Interviewer: The binder covers a patch of loops on a cupin domain-containing protein from Mycobacteriales. Both chains are numbered sequentially, so the nanobody does not follow an antibody numbering scheme.

The target is: MSYVVVDATSIPAGHGPHPAASPFDRRISDALHVSAFEVYQVELPPGAETVPHDHLDDRNDDVYAVIAGDGWIVIDGASIAVGPGQFVSVELHHRRHLHAGPDGLTVIAVCAEQRDVTPPARGGQPKESSTPAVREPPEEAR

The starting nanobody is: QVQLVESGGGLVQAGGSLRLSCAASGSTLSDYINGWYRQAPGKQRELVAAIFLSGVIYYADSVKGRFTLSRDNAKNTVYLQMNSLKPEDTAVYYCNVYGERHYWGQGTQVTVSS

This is the structural model for those sequences.
Amino acid sequence: MSYVVVDATSIPAGHGPHPAASPFDRRISDALHVSAFEVYQVELPPGAETVPHDHLDDRNDDVYAVIAGDGWIVIDGASIAVGPGQFVSVELHHRRHLHAGPDGLTVIAVCAEQRDVTPPARGGQPKESSTPAVREPPEEAR
Amino acid sequence: QVQLVESGGGLVQAGGSLRLSCAASGSTLSDYINGWYRQAPGKQRELVAAIFLSGVIYYADSVKGRFTLSRDNAKNTVYLQMNSLKPEDTAVYYCNVYGERHYWGQGTQVTVSS
Repeated sequence: MSYVVVDATSIPAGHGPHPAASPFDRRISDALHVSAFEVYQVELPPGAETVPHDHLDDRNDDVYAVIAGDGWIVIDGASIAVGPGQFVSVELHHRRHLHAGPDGLTVIAVCAEQRDVTPPARGGQPKESSTPAVREPPEEAR
Repeated sequence: QVQLVESGGGLVQAGGSLRLSCAASGSTLSDYINGWYRQAPGKQRELVAAIFLSGVIYYADSVKGRFTLSRDNAKNTVYLQMNSLKPEDTAVYYCNVYGERHYWGQGTQVTVSS
């Protein structure tokens, strides 16, 4: 029987090989010896942000699962409130980043190279999925 | 081409202060996430302080209350005021500009003797 169990706190943050890796990313998939997809635990302190980016270069699909705290995922400049239990997918051409609220934001990010398949409803119908909260990101004192 | 030039490092006694500067060219700092990282011998590079796109400033727990990050947009320069220095703060400090990728300075040595 072969399995691996890791505690995320044993995995240093900011260690990822990606050029755009944030300092808050713990690369879980390497510690689990999983190569088919990447898994990160992203632990954003209060008010912290990741960098806006798309996945045109690597063609990854991303799923973000919020497991603690609150904040926003910002997609092409539009802030969408997120909290524990919510899942978000972002198509590869949209710029996205995370923005933590006052209690911080912990997210599991799962990334894999997009396969040449047409999933149901992709590009077919508008999504009417989970309700974005109407909270604005913290307005920075200018 | 983005260029970052750090200055202000040196040798200082515990309890002392240093002010690091990072002058940027080839980019406007306020359009990016700016930060200071440090790397002690045999350790991983770690984020010390950052100013995000929103203007929110982050500090690592190990430096909160002792370090202050600031930015002078007219001089396109970011600063790290380091007070109450401890031997544990000994490291090479790197200025960072973070947008589509990370841009790094050459680093400046900070050595805190007991």

What is that surface like?

Designer: One target loop carries Pro23 and Phe24 beside small residues, and another runs from Pro45 to Pro52. The patch is largely nonpolar, with an acidic Glu49. All structures and binding effects here are computed, and none is measured.

Interviewer: Take S54W, G55E and G99P together. What do the original residues touch?

Designer: The nanobody's Ser54, in CDR2, hydrogen-bonds to target Glu49, including through the backbone. Gly55 has no consistent partner, and Gly99 in CDR3 grazes target Val51. The combination is predicted to diminish binding greatly, and no reliable pose emerges. Added bulk, an acid near Glu49 or a stiffened backbone could each be responsible.

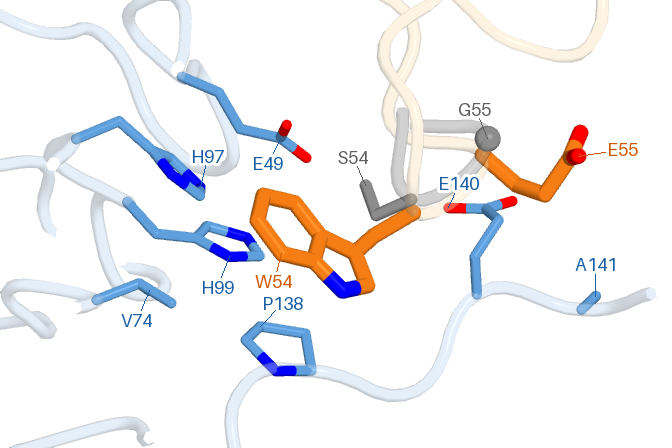
S54W and G55E are shown with target residues including Glu49 and His99, with old side chains gray, new ones orange and the target blue. Here and below, any dashes link polar atoms that lie close in one sampled model; a bond that most other predictions lack is treated as absent in the text.

Interviewer: What about H102V?

Designer: His102 in CDR3 hydrogen-bonds to the backbone of target Ala21. With valine, the modelled interaction gets stronger, and this becomes the working design. Val102 only brushes target Gly16 and Ala20, but the nanobody's Ile33 gains packing against target Pro23 and Thr50, while its Tyr98 trades Ala20 and Val51 for Gly14, Ser22 and Pro23. The benefit may come from that resettling.

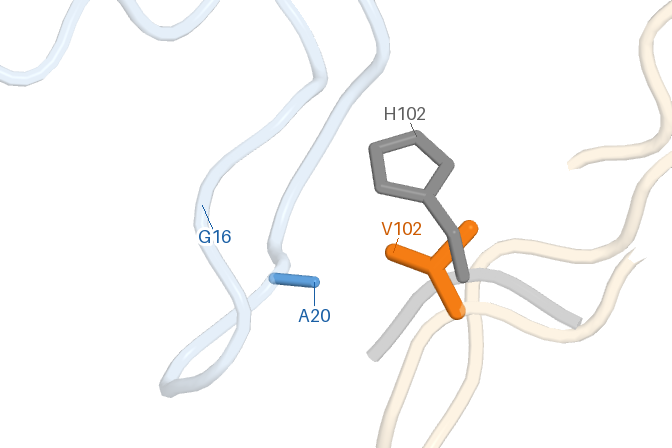
H102V is shown with target Gly16 and Ala20.

Interviewer: And adding Y98H, E100D and V102Q?

Designer: Tyr98 hydrogen-bonds to the target's Gly14 backbone and rests on Ser22 and Pro23, while Glu100 and Val102 make only glancing contacts. This design is expected to be a weaker binder. His98 sits against target Ala21 and Val51 instead, the other two stay peripheral, and Ile33 loses target Pro23. Poorer coverage of that proline may matter, though no single mutation can be blamed.

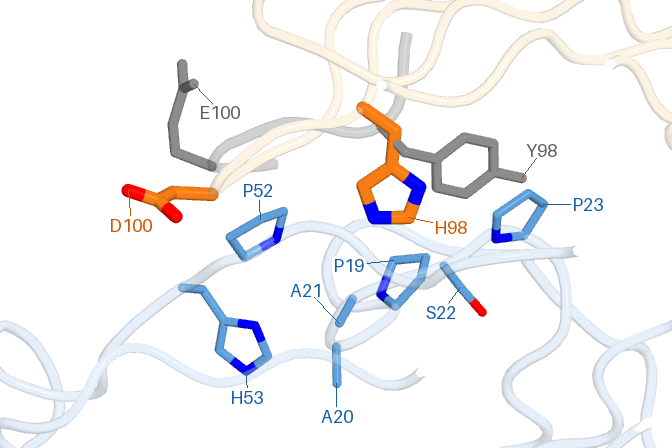
Y98H and E100D are shown with target Pro19 through Pro23, Pro52 and His53.

Interviewer: How does Y98H fare with L53N and Y58F?

Designer: Tyr98 starts with those same contacts. In CDR2, Leu53 lies against target Pro52, and Tyr58 against Phe24 and Pro45. The set is computed to be strongly unfavorable. Asn53 still meets Pro52 and His98 reaches Gly14, Ser22 and Pro23, but Phe58 loses Phe24, and Ser54 its backbone bond to Glu49. Two more polar side chains may suit these proline surfaces poorly.

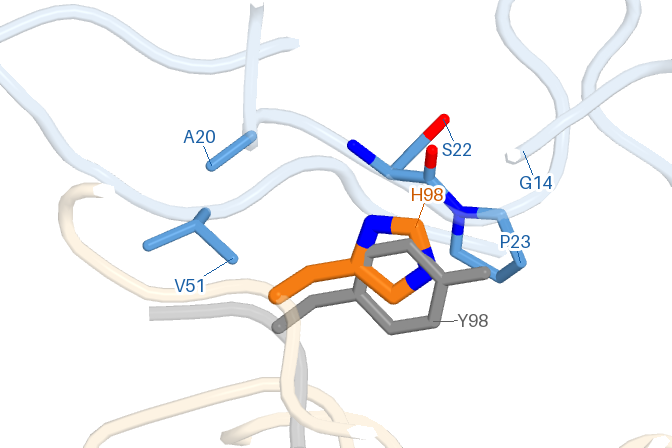
Y98H is shown with target Gly14, Ala20, Ser22, Pro23 and Val51.

Interviewer: What happens with G99W alone?

Designer: Gly99 lightly touches target Ala20 and Val51. Tryptophan is predicted to diminish binding sharply. The pose shifts, Trp99 merely grazes target Arg95, and despite some new contacts elsewhere, Ile33 leaves target Pro23 and Thr50. The loop probably needs glycine's small size or backbone freedom.

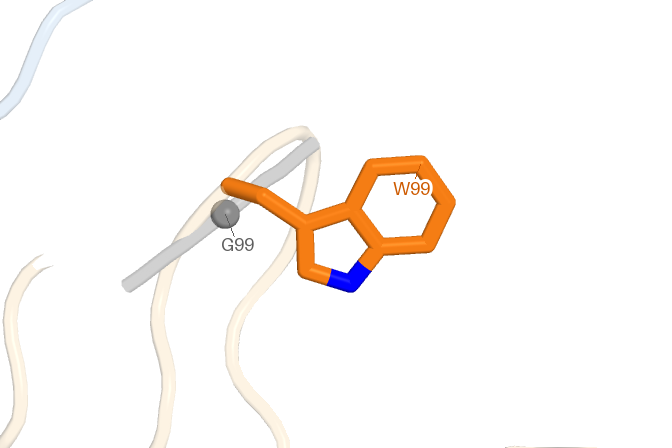
G99W is shown, with no target residue close enough to be drawn.

Interviewer: And R101N?

Designer: Arg101 skims target His18 and Ala20. Predicted binding is essentially unchanged, so the working design keeps arginine. Asn101 finds no lasting partner, and CDR2 loses the backbone bond to target Glu49 and a contact with Gly47. The arginine's charge seems to contribute little.

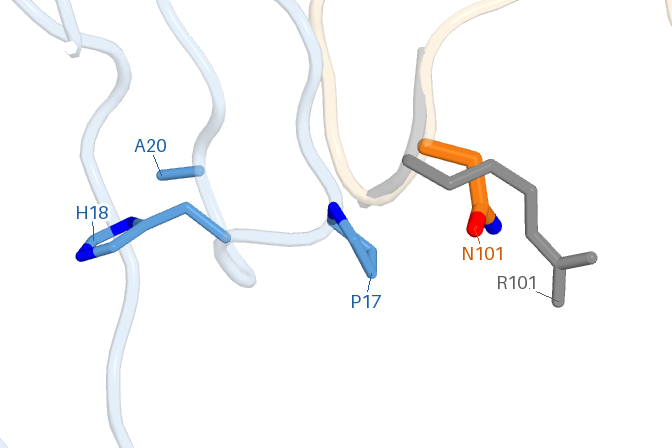
R101N is shown with target Pro17, His18 and Ala20.

Interviewer: What does S54D do?

Designer: Ser54 has both its hydrogen bonds to target Glu49 in the working design. With aspartate, the modelled interaction gets much weaker, and the nanobody has no dependable placement. A likely cause is repulsion between neighboring carboxylates.

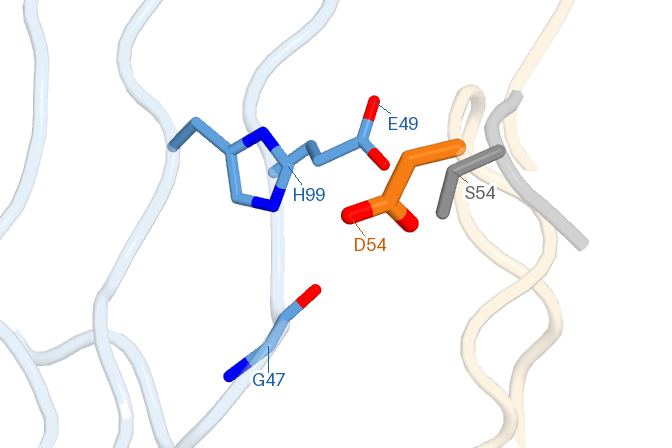
S54D is shown with target Gly47, Glu49 and His99.

Interviewer: And S54H?

Designer: It replaces the same serine beside target Glu49, and is computed to be unfavorable. His54 keeps the backbone bond and leans against Glu49, but the other hydrogen bond disappears. The ring seems less able than a short hydroxyl to meet that acid.

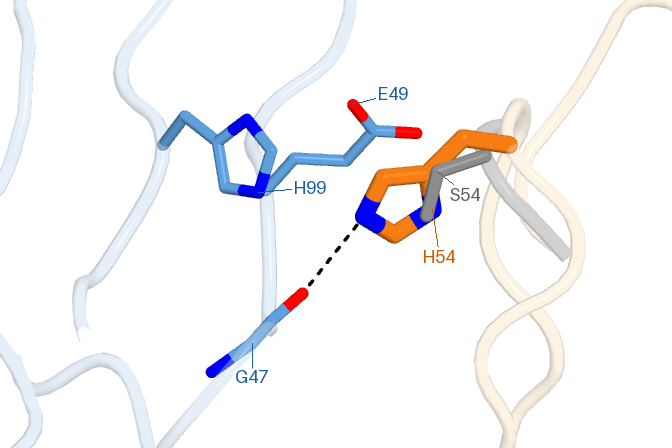
S54H is shown with target Gly47, Glu49 and His99.

Interviewer: Suppose F52W, S54T and G99T come together.

Designer: Phe52 in CDR2 nestles against target Phe24, Ala48 and Glu49. Ser54 bonds to Glu49, and Gly99 skims Ala20 and Val51. A far weaker binder is expected, with no trustworthy pose. Every one of these mutations adds volume, so crowding is plausible, but I can't say where.

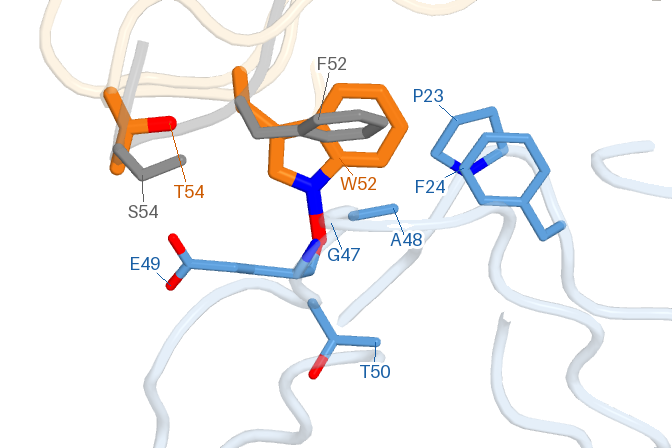
F52W and S54T are shown with target Pro23, Phe24 and Gly47 through Thr50.

Interviewer: What about I33R, in CDR1?

Designer: Ile33 bridges both target loops, touching Pro23, Thr50 and Val51. Arginine is predicted to diminish binding severely, and no convincing complex forms. A long, charged side chain would probably be costly to bury where a compact hydrophobic one fits.

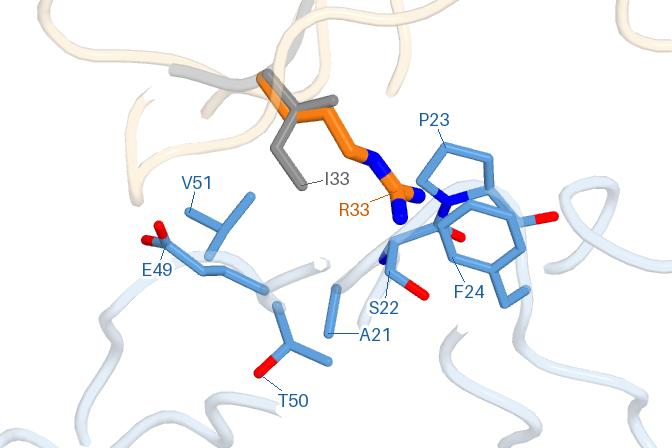
I33R is shown with target Ala21 through Phe24 and Glu49 through Val51.

Interviewer: How about Y98F, E100D and R101N?

Designer: Tyr98 bonds to the target's Gly14 backbone and covers Ser22 and Pro23, while Glu100 and Arg101 both graze His18. Together the mutations are predicted to boost binding, and all three enter the working design. Phe98 packs against Gly14, Ala21, Ser22 and Pro23. Asp100 and Asn101 remain marginal, and Ser54 keeps one bond to Glu49, losing the backbone one. A nonpolar ring may fit this loop better, but Y98F isn't isolated, so the credit is shared.

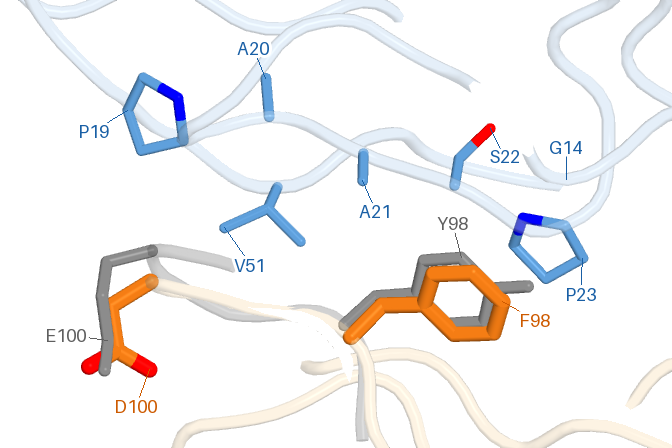
Y98F and E100D are shown with target Gly14, Pro19 through Pro23 and Val51.

Interviewer: And Y58F on its own?

Designer: Tyr58 rests on target Phe24 and Pro45. The modelled interaction stays about the same, and tyrosine is retained. Phe58 keeps Pro45 but not Phe24, which suggests the hydroxyl is dispensable.

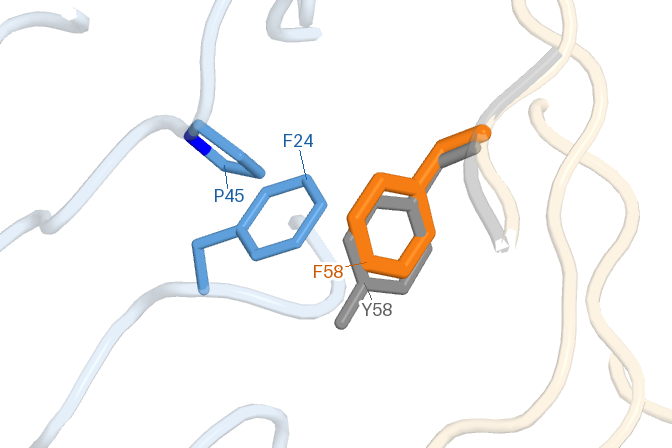
Y58F is shown with target Phe24 and Pro45.

Interviewer: What comes of S54Y, F98K and V102Y?

Designer: Ser54 bonds to target Glu49, Phe98 covers Gly14 and Ala21 through Pro23, and Val102 brushes His18 and Ala21. The trio is computed to be highly unfavorable, leaving the pose unresolved. Lysine brings charge to a largely nonpolar surface and both tyrosines add bulk, so there are several possible causes.

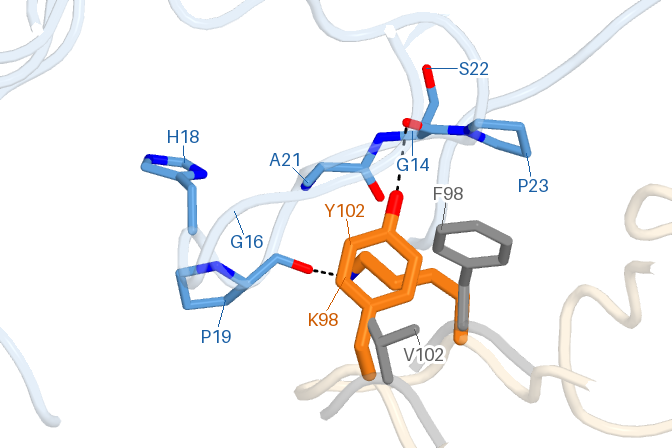
F98K and V102Y are shown with target residues including Gly14, His18, Ala21 and Pro23.

Interviewer: And G99N, D100L and N101G?

Designer: All three original residues touch the target lightly: Gly99 at Pro19, Ala20 and Val51, Asp100 at His18 and Pro19, and Asn101 at His18. The modelled interaction gets far weaker. Asn99 and Gly101 have no stable contacts, and Leu100 just reaches target Pro19 and His53. Such small contact changes don't explain the drop, though CDR3's shape may be disturbed.

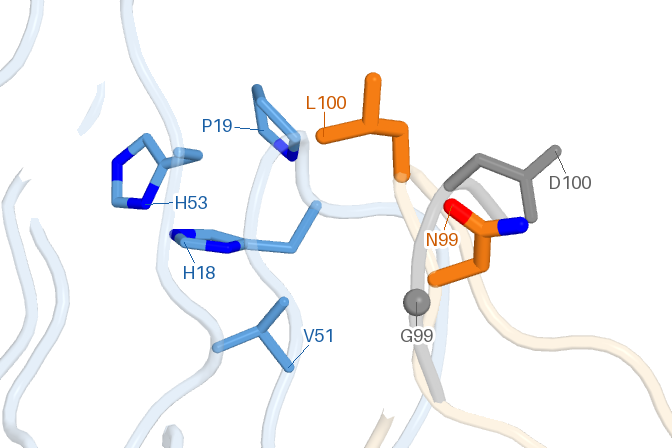
D100L and G99N are shown with target His18, Pro19, Val51 and His53.

Interviewer: Where does S54R lead?

Designer: Ser54 offers its one hydrogen bond to target Glu49. The arginine variant is expected to be a weaker binder. Yet Arg54 packs on Glu49, forms a salt bridge with it and hydrogen-bonds to target His99, so the contacts don't account for the result. Desolvating and ordering a long side chain may cost more than they return.

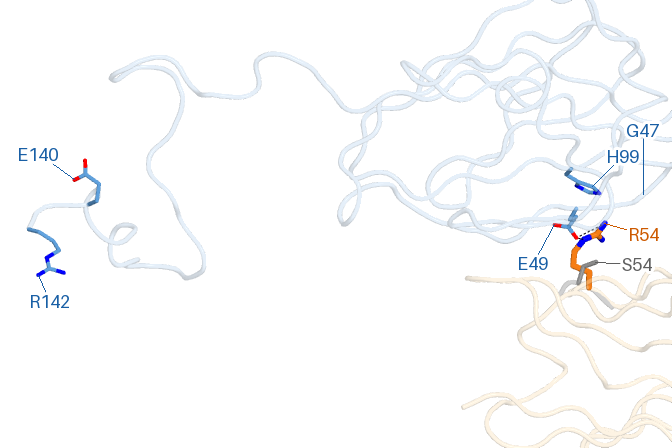
S54R is shown with target Gly47, Glu49, His99, Glu140 and Arg142.

Interviewer: What about F52Y, F98L and N101H?

Designer: Phe52 sits against target Phe24, Ala48 and Glu49, Phe98 lies along Gly14 and Ala21 through Pro23, and Asn101 skims His18. This is predicted to diminish binding greatly, with no credible pose. Altering both phenylalanines may loosen the hold on both loops, though the effects can't be separated.

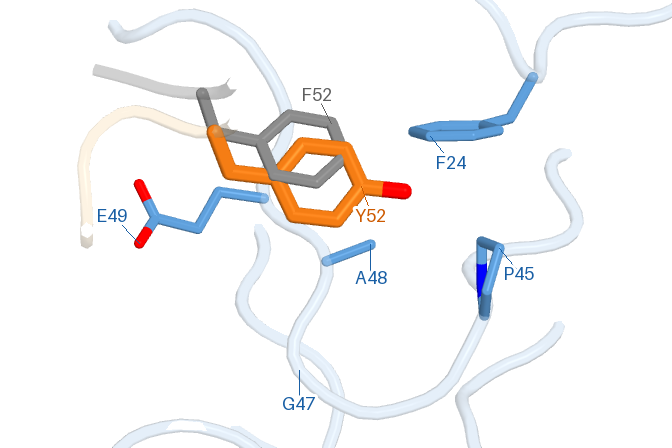
F52Y is shown with target Phe24, Pro45 and Gly47 through Glu49.

Interviewer: And F98L by itself?

Designer: Phe98 has those same four target partners. Leucine is computed to be unfavorable, though less so than the triple mutation. Leu98 reaches only target Pro23 and Val51, and Ile33 loses Pro23. The nanobody's Tyr37 picks up that proline and Ser54 regains its backbone bond, apparently without compensating. A broad, flat ring seems to cover this loop better.

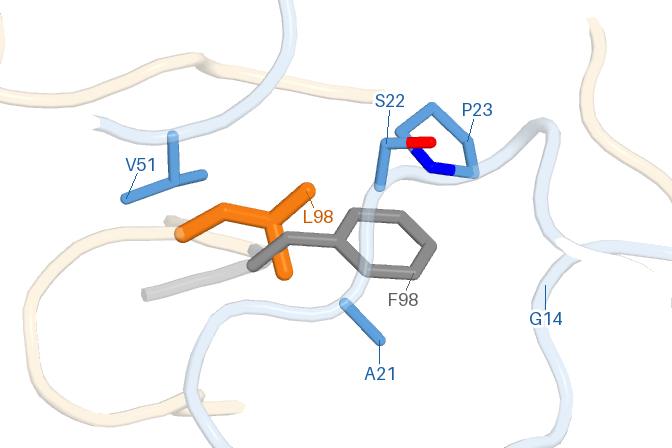
F98L is shown with target Gly14, Ala21, Ser22, Pro23 and Val51.

Interviewer: What does F52E do?

Designer: Phe52 packs against target Phe24, Ala48 and Glu49. With glutamate, a much weaker binder is expected, and no pose can be trusted. The mutation removes aromatic packing and puts an acid near Glu49, and both probably hurt.

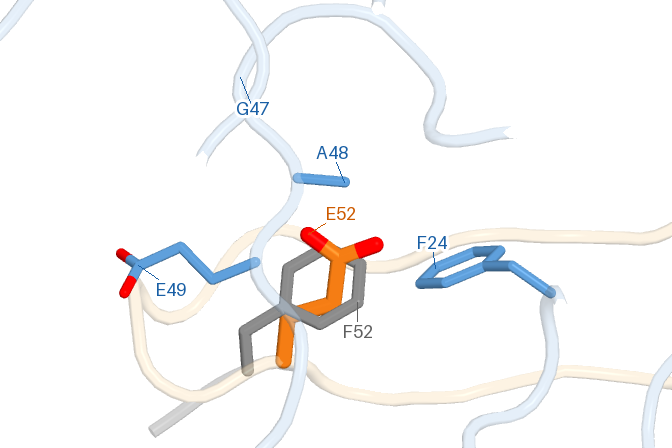
F52E is shown with target Phe24, Gly47, Ala48 and Glu49.

Interviewer: Which design comes out best overall?

Designer: The one carrying Y98F, E100D, R101N and H102V. It is expected to be a far stronger binder than the start, although its modelled interface is only moderately certain.

Its sequence is: QVQLVESGGGLVQAGGSLRLSCAASGSTLSDYINGWYRQAPGKQRELVAAIFLSGVIYYADSVKGRFTLSRDNAKNTVYLQMNSLKPEDTAVYYCNVFGDNVYWGQGTQVTVSS

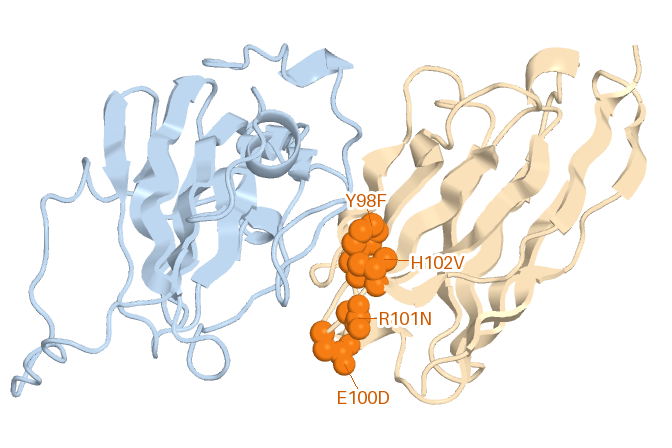
The final complex is shown with the target pale blue, the nanobody pale orange and the side chains that differ from the start as orange spheres.

Interviewer: So what does this target want from a binder?

Designer: The predictions favor nonpolar packing across both loops. On the nanobody, that means a compact hydrophobic Ile33 spanning target Pro23 and Val51, Phe52 against target Phe24 and Ala48, and an aromatic ring at position 98 over target Gly14 and Ala21 through Pro23. The nanobody's Leu47 adds packing on target Pro23 and Phe24, its Leu53 meets Pro52, and either tyrosine or phenylalanine at 58 covers Pro45.

They also favor a small Ser54 to hydrogen-bond with target Glu49, glycine at 99, and valine over histidine at 102, while 101 accepts arginine or asparagine. They weigh against charge at 33, acids at 52 or 54, and bulk at 54 or 99, even when a larger side chain at 54 offers a salt bridge.